Side-chain chemistry at a nanobody interface with butyryl-CoA dehydrogenase

The target, Klebsiella butyryl-CoA dehydrogenase (possibly one domain of it): MIHPERDDWARQLTALRQQMAEQAASLDASGEFPWRNIDHLRAGGWLSLAVPPSCGGAGASLAQLQQVIAAIAWGEPATALIVCMQYLHHLRLAENGPPGTRRCASRFFTML

The starting nanobody: EVQLVESGGGLVQAGGSLRLSCVASGITLGGRALAWYRQPPGNERDWVATIFFDNINYADSVKGRFTVSRDNAKNTLYLQMNSLEPEDTATYYCWDTPKRIWGQGTLVTVSS

Computed backbone of the complex, before any changes:
């Protein structure tokens, strides 16, 4: 029995863990903001997972968001904190009612 | 370089069915949040549906009539549209969340 989407999800999380780990020692030493990790997450569409689908986001489930944060934290905890704060902000904005299309772009995609 | 090409639009009578395709080049569709939007004549673009792994969301106006699916081997996203209504008349666009790009669109006209 094959579950292609679940298998692909697991592979994506494993890759994410490893990618985040690549800079961990360097970031610990420098204390620098993890721009390389954030740029990687942006390019892969990971930063917009909690944005509602009607606003151009993935509309990921809470379980999916939790798994992503855990994967990032496994590799590099400072990046995970930043991403967690972004997801919380997106979820809070979504709770206050769906914005119009133009307000979606202004509210969700200009934060990072 | 990165392109999304929609096809499968046409003229169909109310109550009919149509299947749209979105073929991607320059990216691999697996592991990405992908969406369908539509633009009725003279109106703004409206969200229709989003797929992210096994998480699929639909606009209320199409729930139960439209189905999104993805064939990763063919690098193709599908929209199966059943029980079509004249209000479904629009140009339909495929959307890739990470790249924030649209296809050129495929016109669907539903006659009464």

The site combined a helical face of the target, bearing Glu5, Arg6, Asp8, Trp9 and Gln12, with a glycine-rich stretch from Gly44 to Ala60 and nearby Gln64. The binder initially met it through all three CDR loops and some framework residues. Numbering runs sequentially along each chain, without an antibody scheme.

All structures and binding effects described here were predicted by computation, and none was measured. Each variant was built on and compared with the incumbent, the best design up to that point.

1. With Phe52→Leu and Arg100→Gly, predicted affinity fell sharply. In CDR2, Phe52 had rested against the target's Trp9, Leu49, Ala58, Ala60 and Gln64, while Arg100 in CDR3 lay against target Phe109. The variant could not be placed reliably. Leucine may have filled the largely nonpolar patch less well than a flat ring, although glycine also removed a contact.

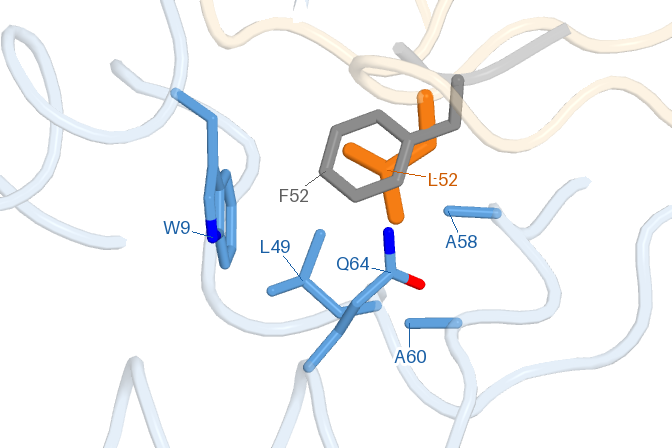
Phe52→Leu beside target Trp9, Leu49, Ala58, Ala60 and Gln64, with the old side chain gray, the new one orange and target residues blue. Throughout, dashed lines are the polar contacts of just the one model drawn; the text goes by what most predictions agree on, which may be fewer bonds.

2. The CDR2 edits Phe53→Tyr and Asn55→His underperformed badly in silico. Phe53 had covered target Asp8, Trp9 and Gln12, and Asn55 had hydrogen-bonded to the backbone of target Gly59. No dependable pose emerged, so the added hydroxyl and the bulkier imidazole were both suspects.

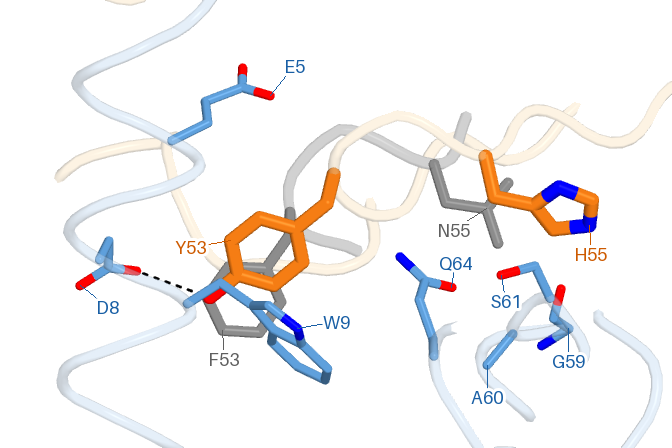
Phe53→Tyr and Asn55→His with target Asp8, Trp9, Gly59 and Gln64.

3. Asp54→Glu and Ile56→Arg, also in CDR2, raised predicted affinity. Asp54 had only grazed target Glu5 and Gln64, whereas glutamate, one methylene longer, formed a salt bridge with target Arg6. Arg56 brushed Glu5, where isoleucine had made no lasting contact. Better charge pairing was a plausible cause, and both edits entered the incumbent.

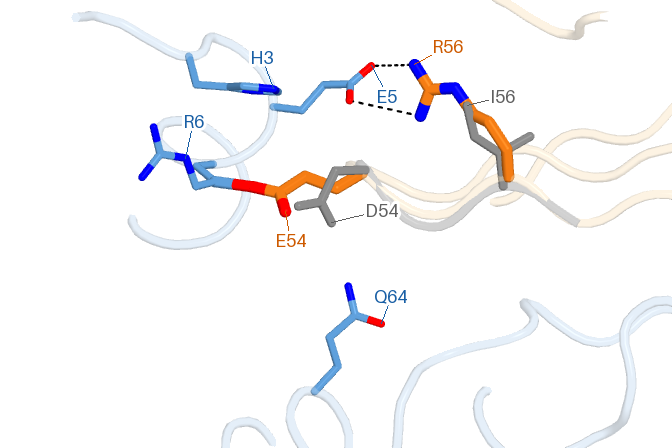
Asp54→Glu and Ile56→Arg near target Glu5, Arg6 and Gln64.

4. Combining Gly30→Tyr with Phe53→Tyr lowered predicted affinity. In CDR1, Tyr30 leaned on target Asp8, which glycine had hardly reached. Tyr53 hydrogen-bonded to Asp8 and lay against Glu5 and Trp9, but gave up Gln12. Perhaps the new bond did not repay the cost of stripping water from a carboxylate.

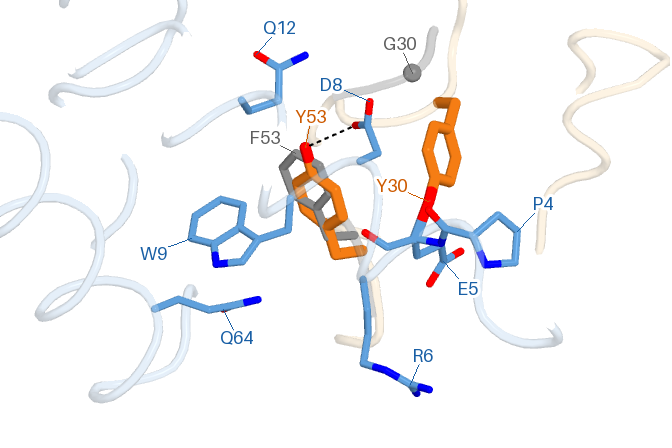
Gly30→Tyr and Phe53→Tyr with target Glu5, Asp8, Trp9 and Gln12.

5. The variant carrying Gly30→Arg and Asn57→His outperformed the incumbent in silico. Arg30 made a salt bridge with target Asp8, despite the like charge of target Arg11 nearby. In CDR2, His57 kept asparagine's contact with target Pro53, reached Gly59 and hydrogen-bonded to its backbone. Glycine leaves its backbone accessible, which suits such a polar ring. Either edit could have supplied the gain, and both were carried forward.

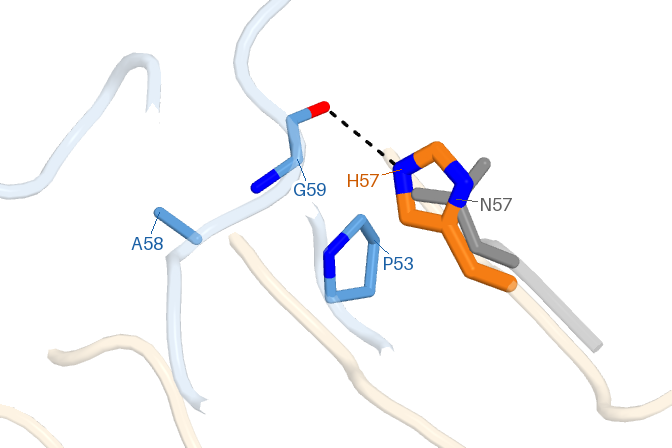
Asn57→His beside target Pro53, Ala58 and Gly59.

6. Thr97→Val and Pro98→Ala in CDR3 left predicted affinity about level. Valine settled against target Gly56 and Gly57, which threonine had only skimmed, while alanine loosened proline's contact with Gly44 and Gly45. The binder's His57 also stopped packing against Gly59. Gains and losses may have cancelled, and the incumbent stayed.

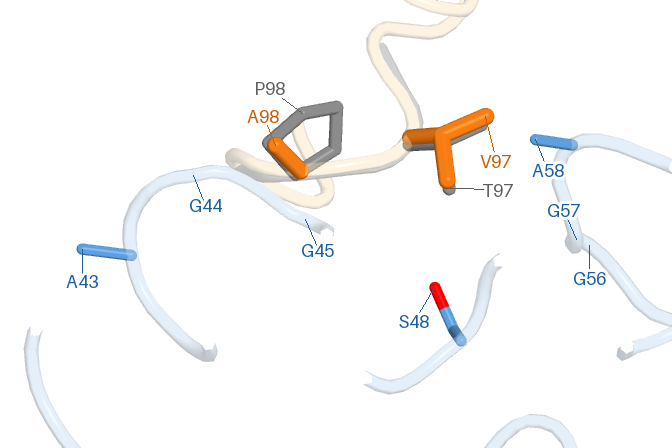
Thr97→Val and Pro98→Ala with target Gly44, Gly45, Gly56 and Gly57.

7. After Phe52→Val and Phe53→Leu, predicted affinity dropped steeply. The two rings had flanked target Trp9, with Phe53 by then also touching Glu5. Their smaller replacements gave no credible pose, suggesting that hydrophobicity without aromatic size and shape was insufficient here.

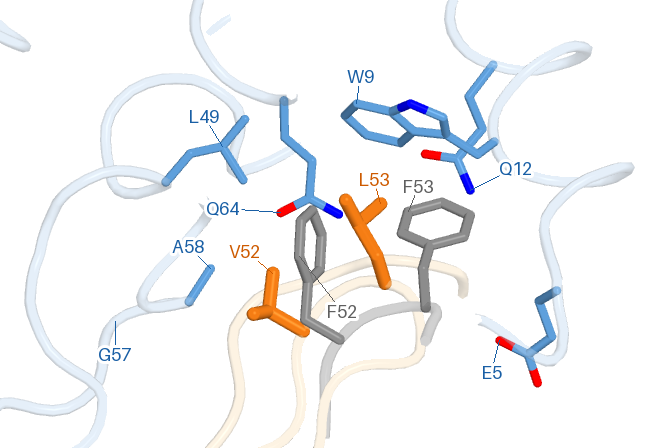
Phe52→Val and Phe53→Leu near target Trp9, Gln12, Leu49 and Ala58.

8. Thr50→Ile with Arg100→Pro underperformed by a wide margin in silico. Ile50, in CDR2, added target Ala58 to the existing Pro53 contact, and Pro100 lost arginine's faint touch on target Met111. Elsewhere, binder Asn55 lost its bond to Gly59, His57 its packing there, and Pro98 its contact with Gly44. Such scattered losses suggested a shifted fit, possibly because proline constrained the CDR3 backbone.

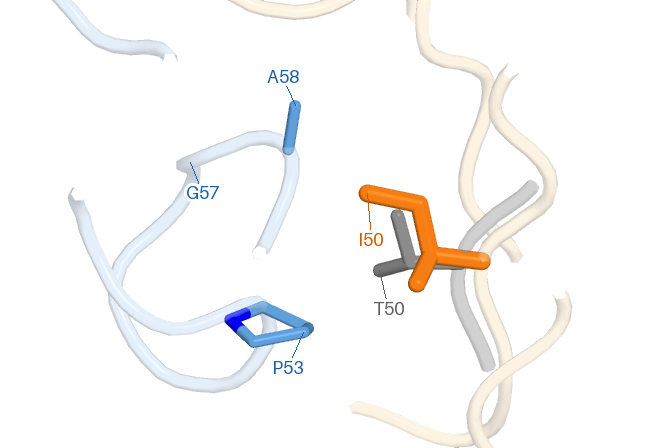
Thr50→Ile beside target Pro53, Gly57 and Ala58.

9. Glu54→Tyr and His57→Tyr made no appreciable difference to predicted affinity. Tyr54 traded the Arg6 salt bridge for packing against target Glu5, Arg6, Trp9 and Gln64, plus a hydrogen bond to Gln64. Tyr57 reproduced histidine's contacts. Binder Thr97 gained contact with target Gly57, while Asn55 lost its Gly59 bond. Both positions seemed to accommodate tyrosine, but the incumbent was retained.

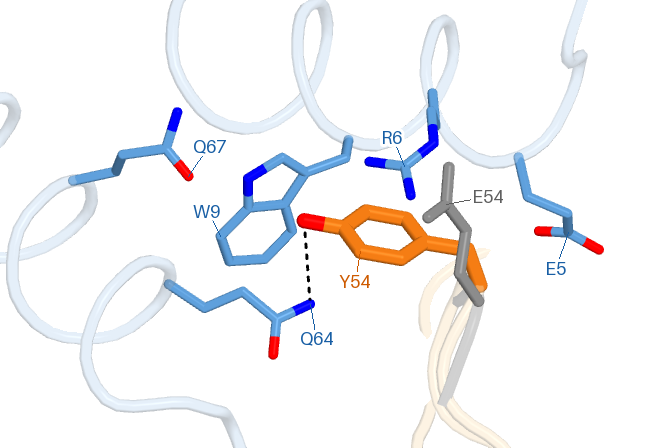
Glu54→Tyr with target Glu5, Arg6, Trp9 and Gln64.

10. Arg30→Met and Phe52→Thr brought a large fall in predicted affinity. Methionine lacked the charge to pair with target Asp8, and small, polar threonine was probably a poor cover for Trp9 and Leu49. With no trustworthy pose, the two effects could not be separated.

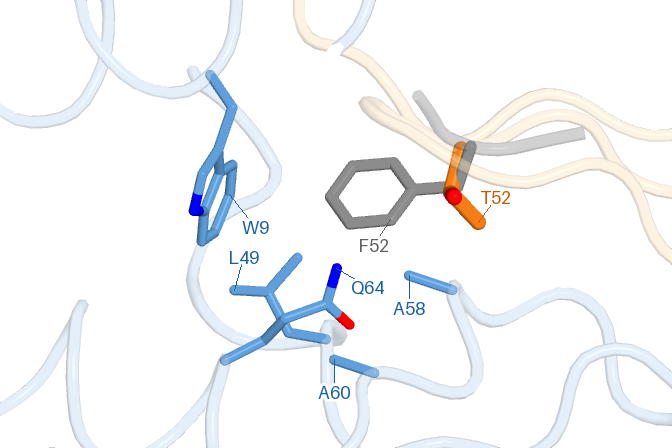
Phe52→Thr near target Trp9, Leu49, Ala58 and Ala60.

11. With Asn55→Gln and Pro98→Tyr, the variant underperformed in silico. In the incumbent, Asn55 hydrogen-bonded to both target Gln64 and the Gly59 backbone; the longer glutamine held only Gln64. Tyr98 bonded to the backbone of target Ala43 and packed against Ala43 and Gly44, leaving Gly45. Poorer amide reach or the loss of proline's rigidity could have outweighed that new bond.

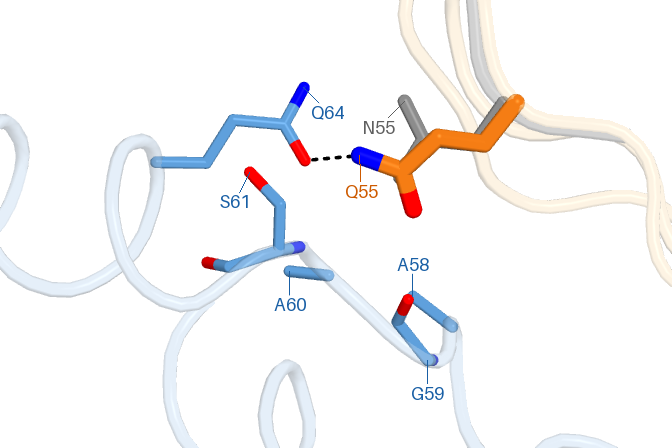
Asn55→Gln with target Gly59, Ala60, Ser61 and Gln64.

12. Predicted affinity fell far on introducing Thr50→Ala and Asn55→Tyr. Alanine still touched target Pro53, but Tyr55 merely rested on Gln64, without asparagine's hydrogen bonds. Binder His57 lost its Gly59 packing, although framework Tyr37 gained a bond to the Pro53 backbone and Thr97 a contact with Gly57. Position 55 appeared to suit a compact amide better than a ring.

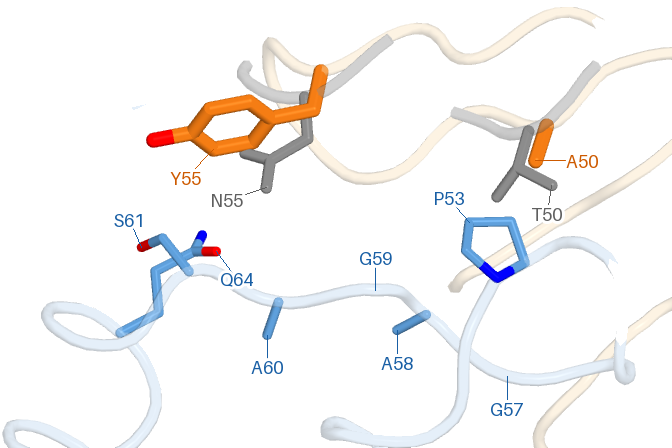
Thr50→Ala and Asn55→Tyr near target Pro53, Gly59 and Gln64.

13. Arg30→Gln paired with Phe52→Leu underperformed severely in silico. No convincing pose was found. Neutral glutamine could not form the salt bridge to target Asp8, and leucine had already accompanied a similar loss in variant 1, which strengthened the suspicion that the patch beside Trp9 needed a ring.

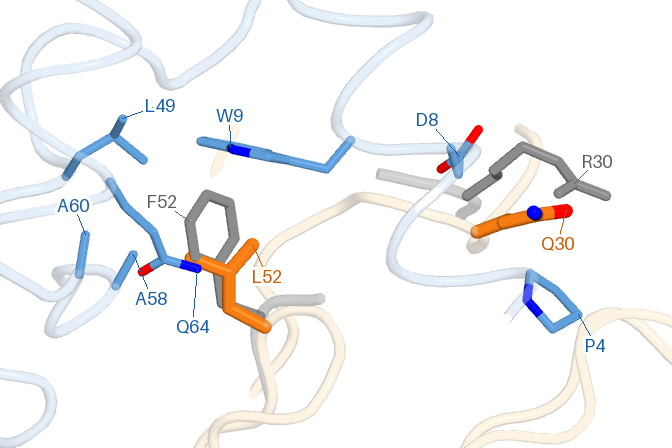
Arg30→Gln and Phe52→Leu with target Asp8, Trp9, Leu49 and Ala58.

14. Ala33→Tyr and Phe53→Lys sent predicted affinity sharply down. Ala33, in CDR1, had sat against target Ala58, and Phe53 against the helix around Trp9. The variant's placement was uncertain. Lysine might have seemed a match for target Glu5 and Asp8, but it offered no flat face for Trp9; the tyrosine's share was unknown.

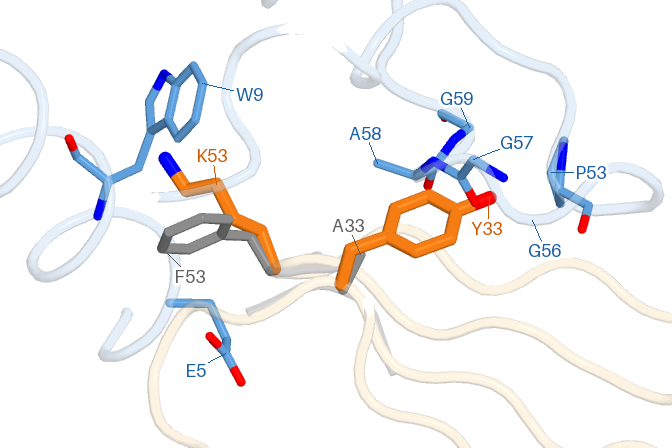
Ala33→Tyr and Phe53→Lys overlaid on the incumbent's pose, with target Glu5, Trp9 and Ala58.

15. A steep decline in predicted affinity followed Thr50→Tyr and Phe52→Ile. Again there was no reliable pose. Tyrosine may have crowded target Pro53, where threonine had fitted, while branched isoleucine probably could not span the surface from Trp9 to Ala60 as phenylalanine had.

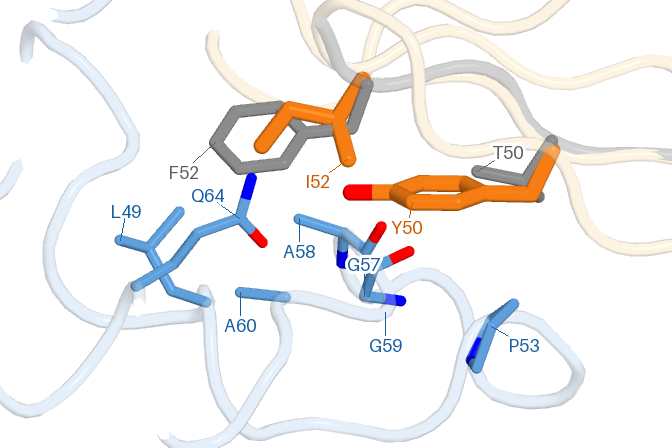
Thr50→Tyr and Phe52→Ile superimposed on the incumbent's pose, with target Leu49, Pro53, Ala58 and Ala60.

16. Arg30→Thr and Phe52→Gln performed far below the incumbent in silico. The edits removed the charge facing target Asp8 and put a polar amide where a ring had met Leu49, Ala58 and Ala60. Either could explain why no well-defined complex was obtained.

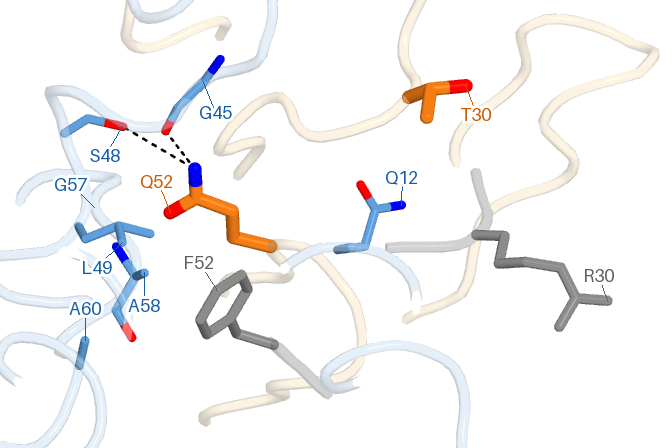
Arg30→Thr and Phe52→Gln near target Gln12, Leu49, Ala58 and Ala60.

17. For Phe52→Thr with Phe53→Asp, predicted affinity was much lower. Both rings around target Trp9 were gone, and the pose was unresolved. Aspartate may also have been repelled by target Glu5 and Asp8.

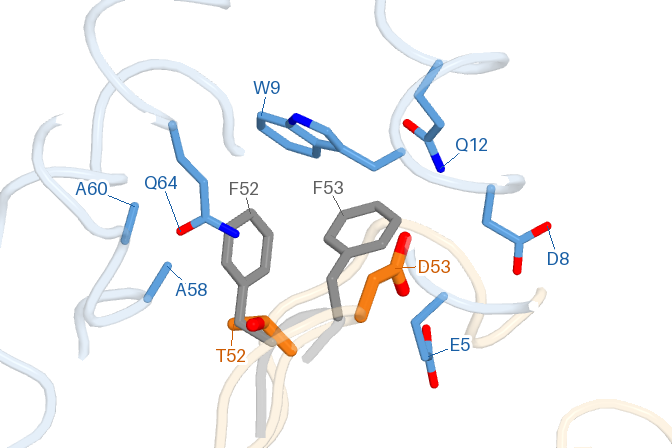
Phe52→Thr and Phe53→Asp laid over the incumbent's pose, with target Glu5, Asp8, Trp9 and Ala58.

18. Ala33→Trp and Thr50→Ile roughly matched the incumbent in silico. Trp33 left target Ala58 for Gly44, Gly45, Trp46 and Leu49, while Ile50 touched Pro53 and Ala58. Binder Arg56 gained a salt bridge with target Glu5, and Asn55 lost its Gly59 bond. The extra contact brought no net benefit, so neither edit was kept. Tolerance of Ile50 pointed toward Pro100 as the difficulty in variant 8, unless Trp33 compensated here.

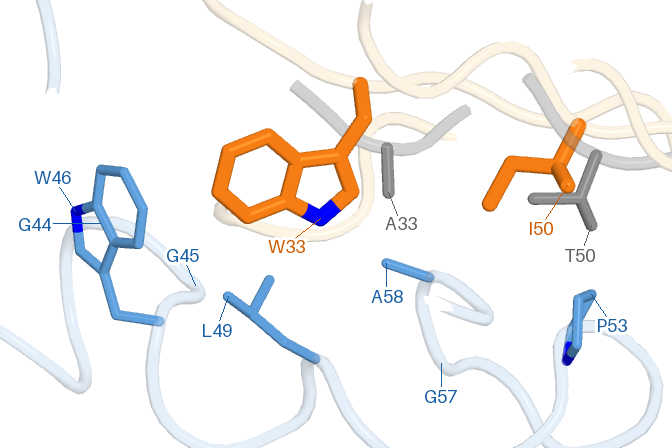
Ala33→Trp and Thr50→Ile with target Gly45, Trp46, Leu49, Pro53 and Ala58.

19. Phe52→Leu together with Asn55→Gln cut predicted affinity heavily. No secure pose remained to show contacts with target Trp9 or Gly59. Since Gln55 had still allowed a defined complex in variant 11, the missing ring was the likelier main cause.

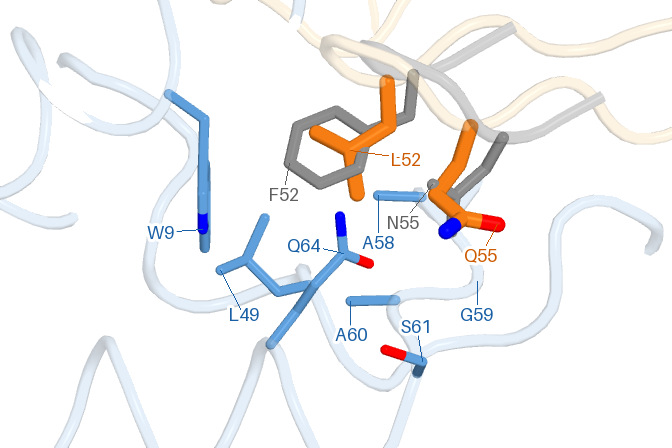
Phe52→Leu and Asn55→Gln near target Trp9, Leu49, Gly59 and Gln64.

The best design overall was variant 5, carrying Gly30→Arg, Asp54→Glu, Ile56→Arg and Asn57→His. It far outperformed the starting nanobody in silico, and its interface was predicted with moderate confidence.

Its sequence: EVQLVESGGGLVQAGGSLRLSCVASGITLRGRALAWYRQPPGNERDWVATIFFENRHYADSVKGRFTVSRDNAKNTLYLQMNSLEPEDTATYYCWDTPKRIWGQGTLVTVSS

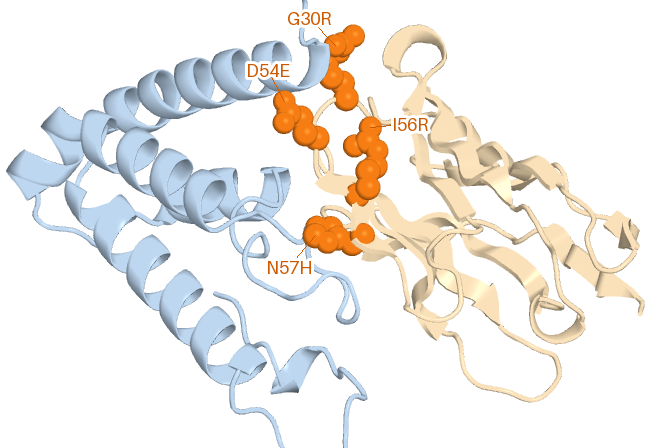
The whole final complex, with the target pale blue, the binder pale orange and side chains that differ from the start as orange spheres.

The predictions favored an interface centered on CDR2, with phenylalanine at binder positions 52 and 53 flanking target Trp9. Every variant lacking Phe52 lost its defined pose, and every variant lacking Phe53 underperformed, although edits always came in pairs. Beside these rings, the favored side chains were a compact asparagine at 55 for target Gly59 and Gln64, and a polar ring, histidine or tyrosine, at 57 for Pro53 and the Gly59 backbone.

Along the target helix, the predictions favored complementary charges: binder Arg30 for Asp8, Glu54 for Arg6 (with tyrosine a plausible alternative), and the untested framework Arg70 for Glu5. Added bulk at 33 and nonpolar swaps at 97 and 98 offered no clear gain. The predictions argued against aliphatic or polar replacements for the two phenylalanines, against larger residues at 55 and, less firmly, against proline at 100.